# Shaping a minibinder against L-threonylcarbamoyladenylate synthase

The target is L-threonylcarbamoyladenylate synthase from a Bacteroidota bacterium, an enzyme that makes a precursor for tRNA modification. The binding site spans several helices and nearby loops, mixing hydrophobic side chains, charged groups and exposed backbone.

Target sequence: MENDIINSLKVLLKGGVILYPTDTIWGLGCDATNTAAIKRVYEIKRRQDKHSMLILLNSIGQLGNYVTQIPNEAIKLIESSAKPVTIIYPSAQNLPQNILADDRSIGIRITEDPFCSELISRFGKPLVSTSANLSGGRNPGNFSEIEDEVIPEADYVVRWRQNDNARSAPSTIYKVNDKDGIILIRK

Starting 64-residue minibinder: SKEEAKKIADELMAIIIPIASPILKEIDEMKYKSGWKDKDDPKYIKLKAQHAFLHSLLQILVNV

Modelled complex:
Amino acid sequence: MENDIINSLKVLLKGGVILYPTDTIWGLGCDATNTAAIKRVYEIKRRQDKHSMLILLNSIGQLGNYVTQIPNEAIKLIESSAKPVTIIYPSAQNLPQNILADDRSIGIRITEDPFCSELISRFGKPLVSTSANLSGGRNPGNFSEIEDEVIPEADYVVRWRQNDNARSAPSTIYKVNDKDGIILIRK
Amino acid sequence: SKEEAKKIADELMAIIIPIASPILKEIDEMKYKSGWKDKDDPKYIKLKAQHAFLHSLLQILVNV
């Protein structure tokens, strides 16, 4: 795992793309503050649709760096949820426009995954996370389900958990509404 | 040689990364405890500057 973190960190610092395990499914990722890196991820996915992109943080403390308003209900949900949860926040800040939805919202997941948490801690910036597939493809439940076309597109493919055949599912998605309420988008 | 320069850069990155990570953790804890409000605290400002400096060194070293 240490060699994977070092190699991933070098790729991220150079604006490259990694293929990596998360607390949900395997993802393609990059520096979420790097416009060119984000564009590469869209090109790999062959998609211009921003609905499938989110960013990973490993700490609630970093959340206020990237969104201007954090409802107490969002904090309660993050702290109380036993399963991975993604929350779509309005009024993103300090992020390139090409990762934001048209209404300037951004999906964010606070991850406790050991690999992601350590990588983010050392990188000090959010990671882009999108499913490790081409647009329209099935979500891979584990590394063995990732299509052979995707693997060469990454500048680094994490070795950690490649032999883990347990199937994972995408996160639950909620959205902050206009009145600072939380609504369920995807179970 | 270029190979020797990359080796030295890798060694320096290995020294810098463990220094930078705890600083970021402390920054995050201070922000959370304050409710993401104004950060006029001199300690917070110093930590942010230290982390930003260390990260910019990593950017230089990775491109060696």
């Amino acid at each position: 795992m240490e060699n994977d973190i070092i190699n991933s960190l070098k790729v991220l610092l150079k604006g490259g793309v990694i293929l990596y395990p998360t607390d949900t499914i395997w993802g393609l990722g990059c520096d979420a503050t790097n416009t060119a890196a984000i564009k590469r991820v869209y090109e790999i996915k062959r998609r211009q649709d921003k609905h499938s992109m989110l960013i990973l943080l490993n700490s609630i403390g970093q959340l206020g760096n990237y969104v201007t308003q954090i409802p107490n209900e969002a904090i309660k949900l993050i702290e109380s949820s036993a399963k991975p949860v993604t929350i779509i926040y309005p009024s993103a800040q300090n992020l390139p426009q090409n990762i934001l939805a048209d209404d300037r919202s951004i999906g964010i997941r606070i991850t406790e995954d050991p690999f992601c948490s350590e990588l983010i801690s050392r990188f000090g910036k959010p990671l882009v996370s999108t499913s490790a597939n081409l647009s329209g493809g099935r979500n891979p439940g584990n590394f063995s389900e990732i299509e052979d076309e995707v693997i060469p597109e990454a500048d680094y493919v994490v070795r950690w958990r490649q032999n883990d055949n347990a199937r994972s599912a995408p996160s639950t998605i909620y959205k902050v509404n206009d009145k600072d309420g939380i609504i369920l988008i995807r179970k | 040689s270029k190979e020797e320069a990359k080796k030295i850069a890798d060694e320096l990155m290995a020294i810098i990364i463990p220094i930078a990570s705890p600083i970021l953790k402390e920054i995050d804890e201070m922000k959370y405890k304050s409710g993401w409000k104004d950060k006029d605290d001199p300690k917070y400002i110093k930590l942010k500057a230290q982390h930003a400096f260390l990260h910019s060194l990593l950017q230089i070293l990775v491109n060696v």

The binder meets the target through helix 1, helix 2 and the loop between them. Each candidate makes one replacement in the best design so far. All structures here are computed, and every effect reflects a model's assessment of the predicted interface rather than a measurement.

## D10I

Problem: What happens when D10I puts a branched hydrocarbon in place of an acidic group on binder helix 1?

Solution: Predicted affinity decreases, so D10 stays. The aspartate forms a salt bridge with target K10, which isoleucine cannot do. Losing that charge pair is a plausible cause, although the model cannot place this candidate reliably.

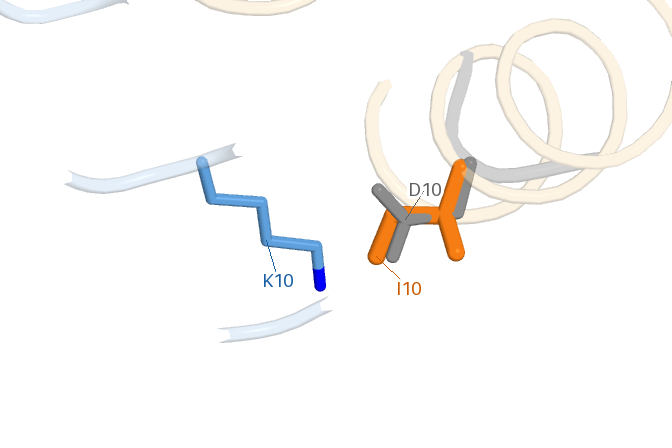
D10I beside target K10, with the old side chain in gray, the new one in orange and the target in blue. Dashes in these pictures mark polar contacts in a single prediction; some don't hold up in repeat predictions, and the text doesn't count them.

## L58H

Problem: How does binder helix 2 respond to L58H, which trades leucine for a polar ring?

Solution: The candidate is far less likely to bind, by the model, and L58 is kept. Leucine only grazes target L13, and no dependable arrangement emerges with histidine. So light a contact hardly explains so large an effect; perhaps the ring fits poorly in a hydrophobic space.

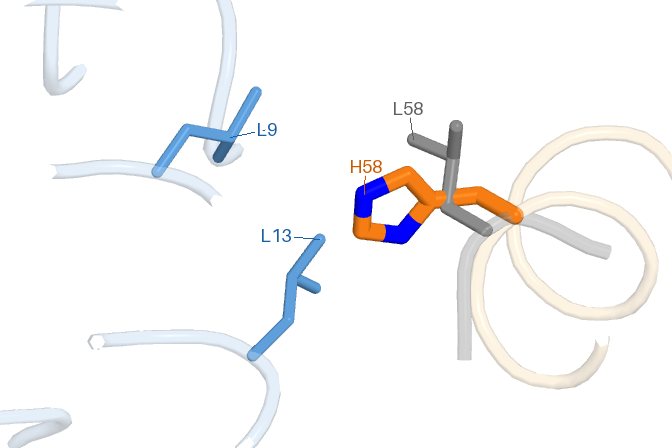
L58H laid onto the earlier design's pose, with target L9 and L13.

## W36F

Problem: What follows when W36F shrinks an aromatic side chain in the binder's loop?

Solution: The replacement is predicted to be tolerated, but without a gain W36 remains. Tryptophan lies against target I60, G61, G64, I70 and I75 and hydrogen-bonds to the backbone of I60 and G61. Phenylalanine covers the same residues without those bonds, suggesting that packing matters most here.

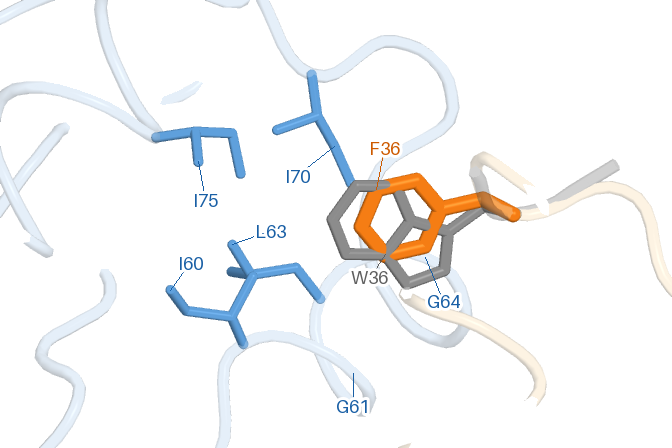
W36F among target I60, G61, L63, G64, I70 and I75.

## K31S

Problem: K31S exchanges a long, positive side chain on helix 1 for a short, neutral one. Which way does the prediction go?

Solution: Predicted affinity increases greatly, and this becomes the best design so far. Lysine's hydrogen bond to target N65 gives way to serine resting against target G61. Elsewhere, binder S21 gains a hydrogen bond to the backbone of target S121. The shorter side chain may let the helix settle more favorably against the surface.

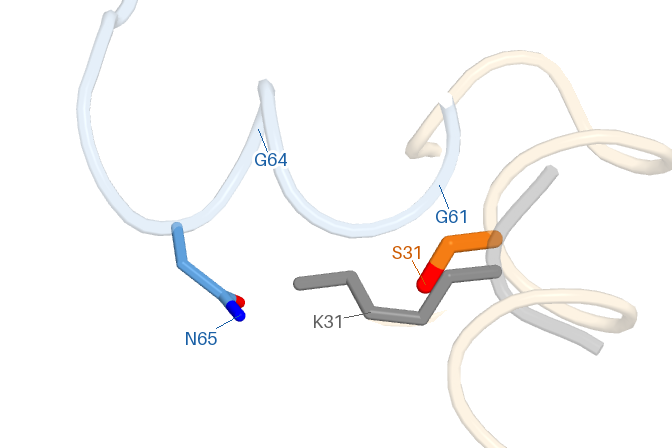
K31S with target G61, G64 and N65.

## I19P

Problem: With K31S in place, what does I19P do in helix 1?

Solution: It is predicted to be severely damaging, so I19 stays. Neither residue touches the target consistently. Binder S21 gains packing against target S121, while binder D28 loses its packing against target S59. Proline lacks the backbone hydrogen needed within a helix, so it probably distorts the scaffold holding the interface residues.

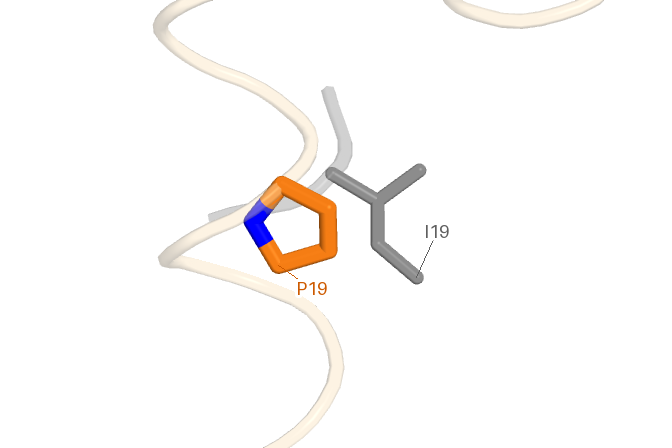
I19P, with no target residue close enough to be drawn.

## L58W

Problem: How does the design fare when L58W brings a large aromatic group to helix 2?

Solution: Predicted affinity decreases sharply, and leucine is retained. L58 now rests against target L13, whereas tryptophan reaches target L9 and R122 as well. Binder M13 and A20 also pick up contacts with target K10 and R122, respectively, but binder S21 loses its hydrogen bond to the target backbone. The bulk may shift the binder into a poorer fit despite the added contacts.

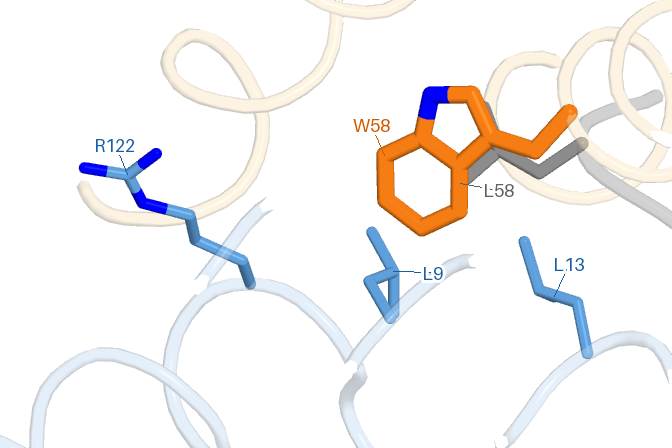
L58W with target L9, L13 and R122.

## W36Q

Problem: What if W36Q replaces the loop's aromatic ring system with a flexible amide?

Solution: The model finds this candidate much less likely to bind, so W36 stays. Glutamine hydrogen-bonds to the backbone of target I60 and G64, where tryptophan bonds to that of G61. It still touches G61 and I70 but gives up packing against I60, G64 and I75. Hydrogen bonds apparently cannot substitute for a broad nonpolar face here.

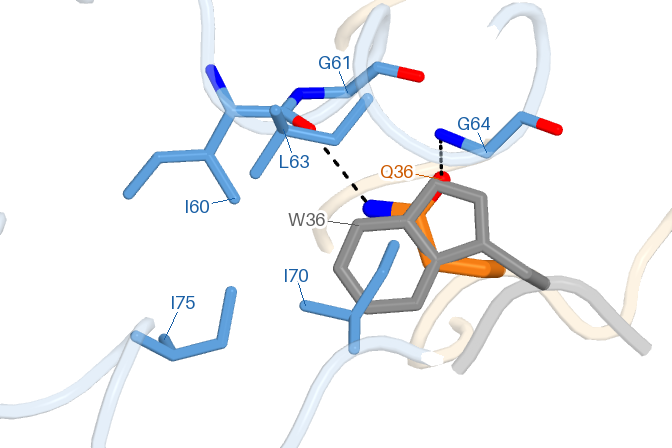
W36Q among target I60, G61, L63, G64, I70 and I75.

## S21V

Problem: S21V swaps a hydroxyl-bearing residue on helix 1 for a small hydrophobic one. What is the effect?

Solution: It is predicted to be advantageous, making S21V/K31S the best design so far. Serine's hydrogen bond to the backbone of target S121 yields to valine nestling against S121 and R122. Binder H55 gains packing with target F123, while binder Q59 loses its hydrogen bond to the backbone of target L13. Valine may suit the hydrocarbon stretch of the arginine, and a surface hydrogen bond can be cheap to lose because water competes for it.

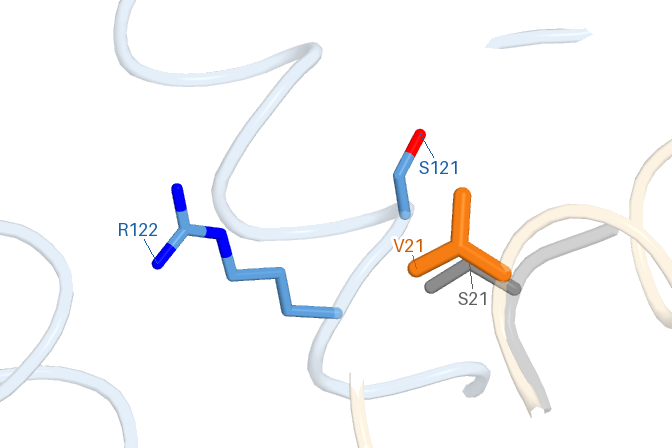
S21V with target S121 and R122.

## V62A

Problem: What comes of trimming a side chain near the binder's C-terminus with V62A?

Solution: Predicted affinity is essentially unchanged, and V62 remains. Valine touches target K10, L13 and K14, while alanine reaches only L13. The contacts with the lysines seem to contribute little.

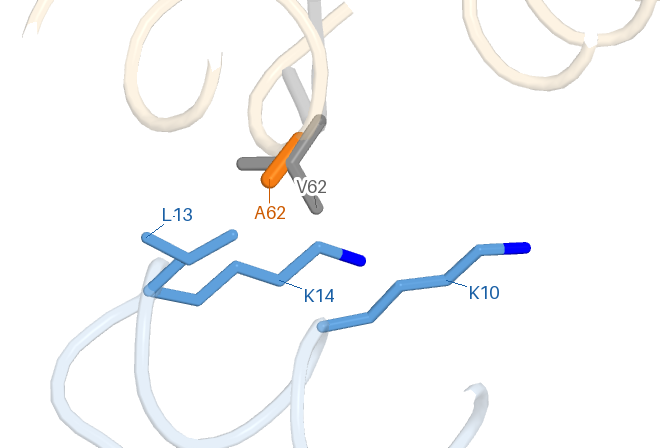
V62A with target K10, L13 and K14.

## Y44I

Problem: How does the prediction respond when Y44I removes an aromatic ring from helix 2?

Solution: The candidate is about as likely to bind, by the model, and is not carried forward. Tyrosine merely brushes target N65, and isoleucine has no lasting target contact. Target G61 now meets binder D28 instead of S31, apparently an even exchange.

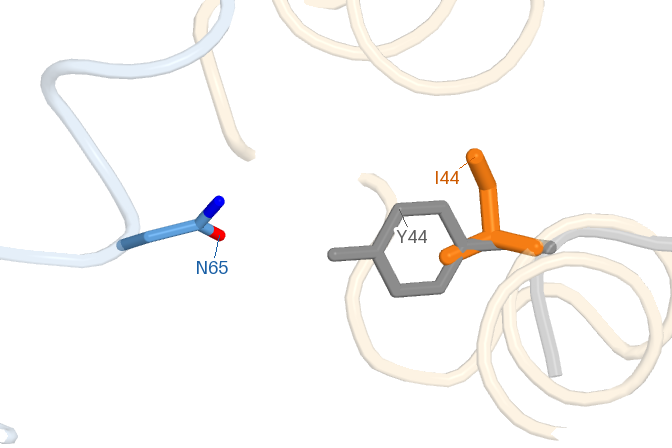
Y44I with target N65.

## H55Y

Problem: H55Y puts a larger ring on helix 2. What should we expect?

Solution: The replacement is predicted to be tolerated, with no advantage, so H55 stays. Histidine hydrogen-bonds to the backbone of target F123 and leans on F123 and K125. Tyrosine loses the bond, keeps the packing and adds target L13, while binder H51 loses contact with target G124. These gains and losses may cancel.

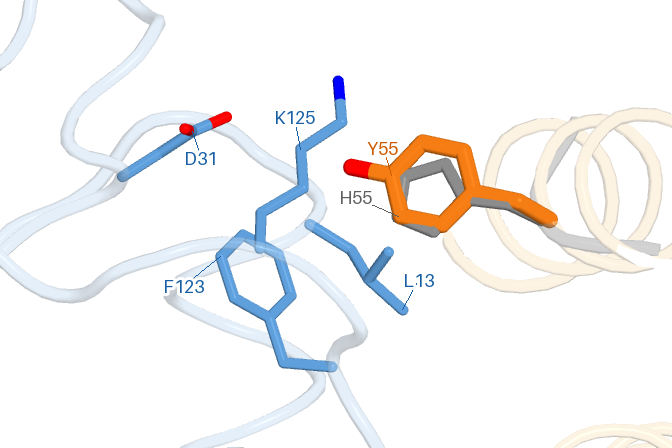
H55Y with target L13, D31, F123 and K125.

## A52S

Problem: What does adding a hydroxyl to helix 2 through A52S do?

Solution: Predicted affinity holds about level, and A52 is kept. Neither alanine nor serine engages the target steadily, which is consistent with the lack of effect.

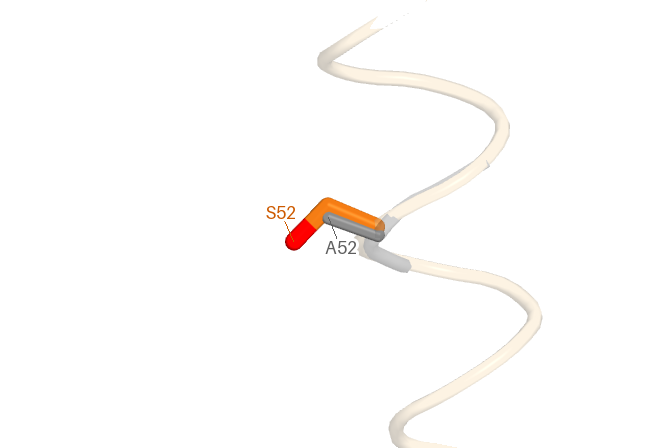
A52S, with no target residue near enough to be shown.

## W36V

Problem: What happens when W36V gives the loop a compact, branched hydrophobic residue?

Solution: The replacement is predicted to be damaging, and W36 stays. Tryptophan spans target I60, G61, G64, I70 and I75 and bonds to the G61 backbone, whereas valine only skims G64. A new contact between binder L24 and target S121 evidently does not compensate. Together with phenylalanine and glutamine, valine suggests that this position needs both size and nonpolar character.

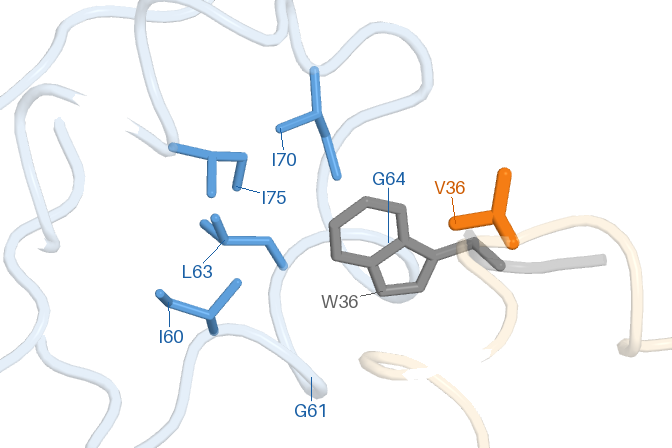
W36V among target I60, G61, L63, G64, I70 and I75.

## K48R

Problem: K48R exchanges one positive residue for another on helix 2. How does it compare?

Solution: By the model, binding is about as likely as before, so K48 remains. Lysine makes only glancing contact with target N65, while arginine hydrogen-bonds to it, and binder D28 gains contact with target G61. As K31S also suggests, a bond to N65 seems to be worth little.

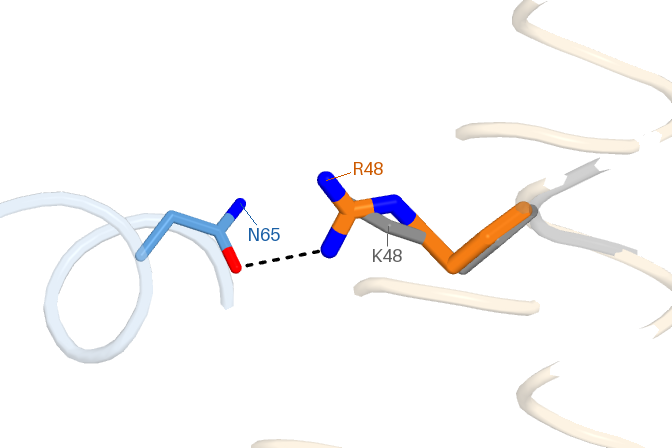
K48R with target N65.

## Y32I

Problem: What results when Y32I replaces a phenol ring on helix 1 with an aliphatic side chain?

Solution: Predicted affinity hardly moves, and Y32 is retained. Tyrosine lies against target I60 and hydrogen-bonds to target E79. Isoleucine instead touches target G61, which loses its packing with binder W36. The tyrosine's particular contacts therefore appear replaceable.

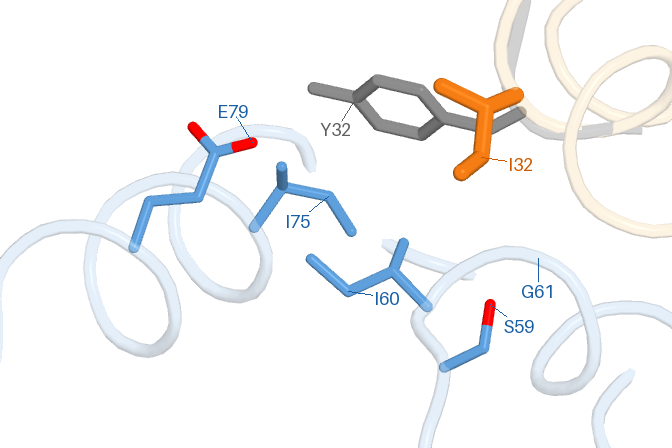
Y32I with target S59, I60, G61, I75 and E79.

## The resulting design: S21V/K31S

The best design overall is S21V/K31S. By the model it is far more likely to bind than the starting design, and its interface is predicted with confidence.

Final sequence: SKEEAKKIADELMAIIIPIAVPILKEIDEMSYKSGWKDKDDPKYIKLKAQHAFLHSLLQILVNV

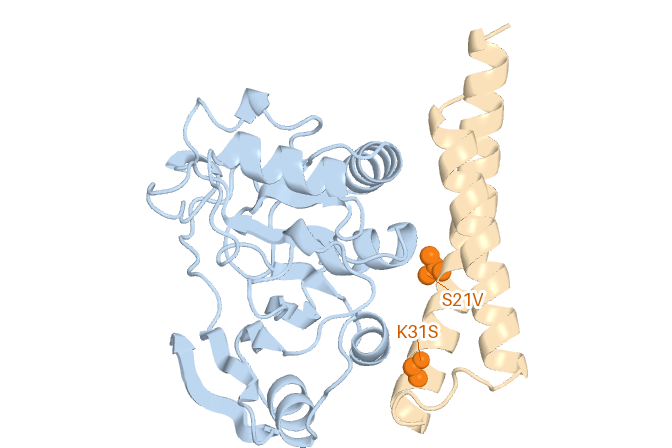
The whole final complex, with the target in pale blue, the binder in pale orange and the side chains changed by S21V/K31S as orange spheres.

## What this target wants from a binder

The predictions favor a large aromatic residue, tryptophan or phenylalanine, at binder position 36, covering the target patch of I60, G61, G64, I70 and I75. Along helix 1, they favor aspartate at 10 opposite target K10, a small hydrophobic residue such as valine at 21 against target S121 and R122, and a short residue such as serine at 31 beside target G61. On helix 2, they favor leucine at 58 against target L13.

Binder I17, L24, D28 and H51 also line the modelled interface, though no candidate tests them. Positions 32, 44, 48, 52, 55 and 62 each accept the one alternative tried.

The predictions argue against proline at 19 within helix 1, histidine or tryptophan at 58, a small or polar residue at 36, and a hydrophobic replacement for the charge at 10. Across this site, they appear to reward side chains of fitting size and shape more than extra hydrogen bonds or contacts.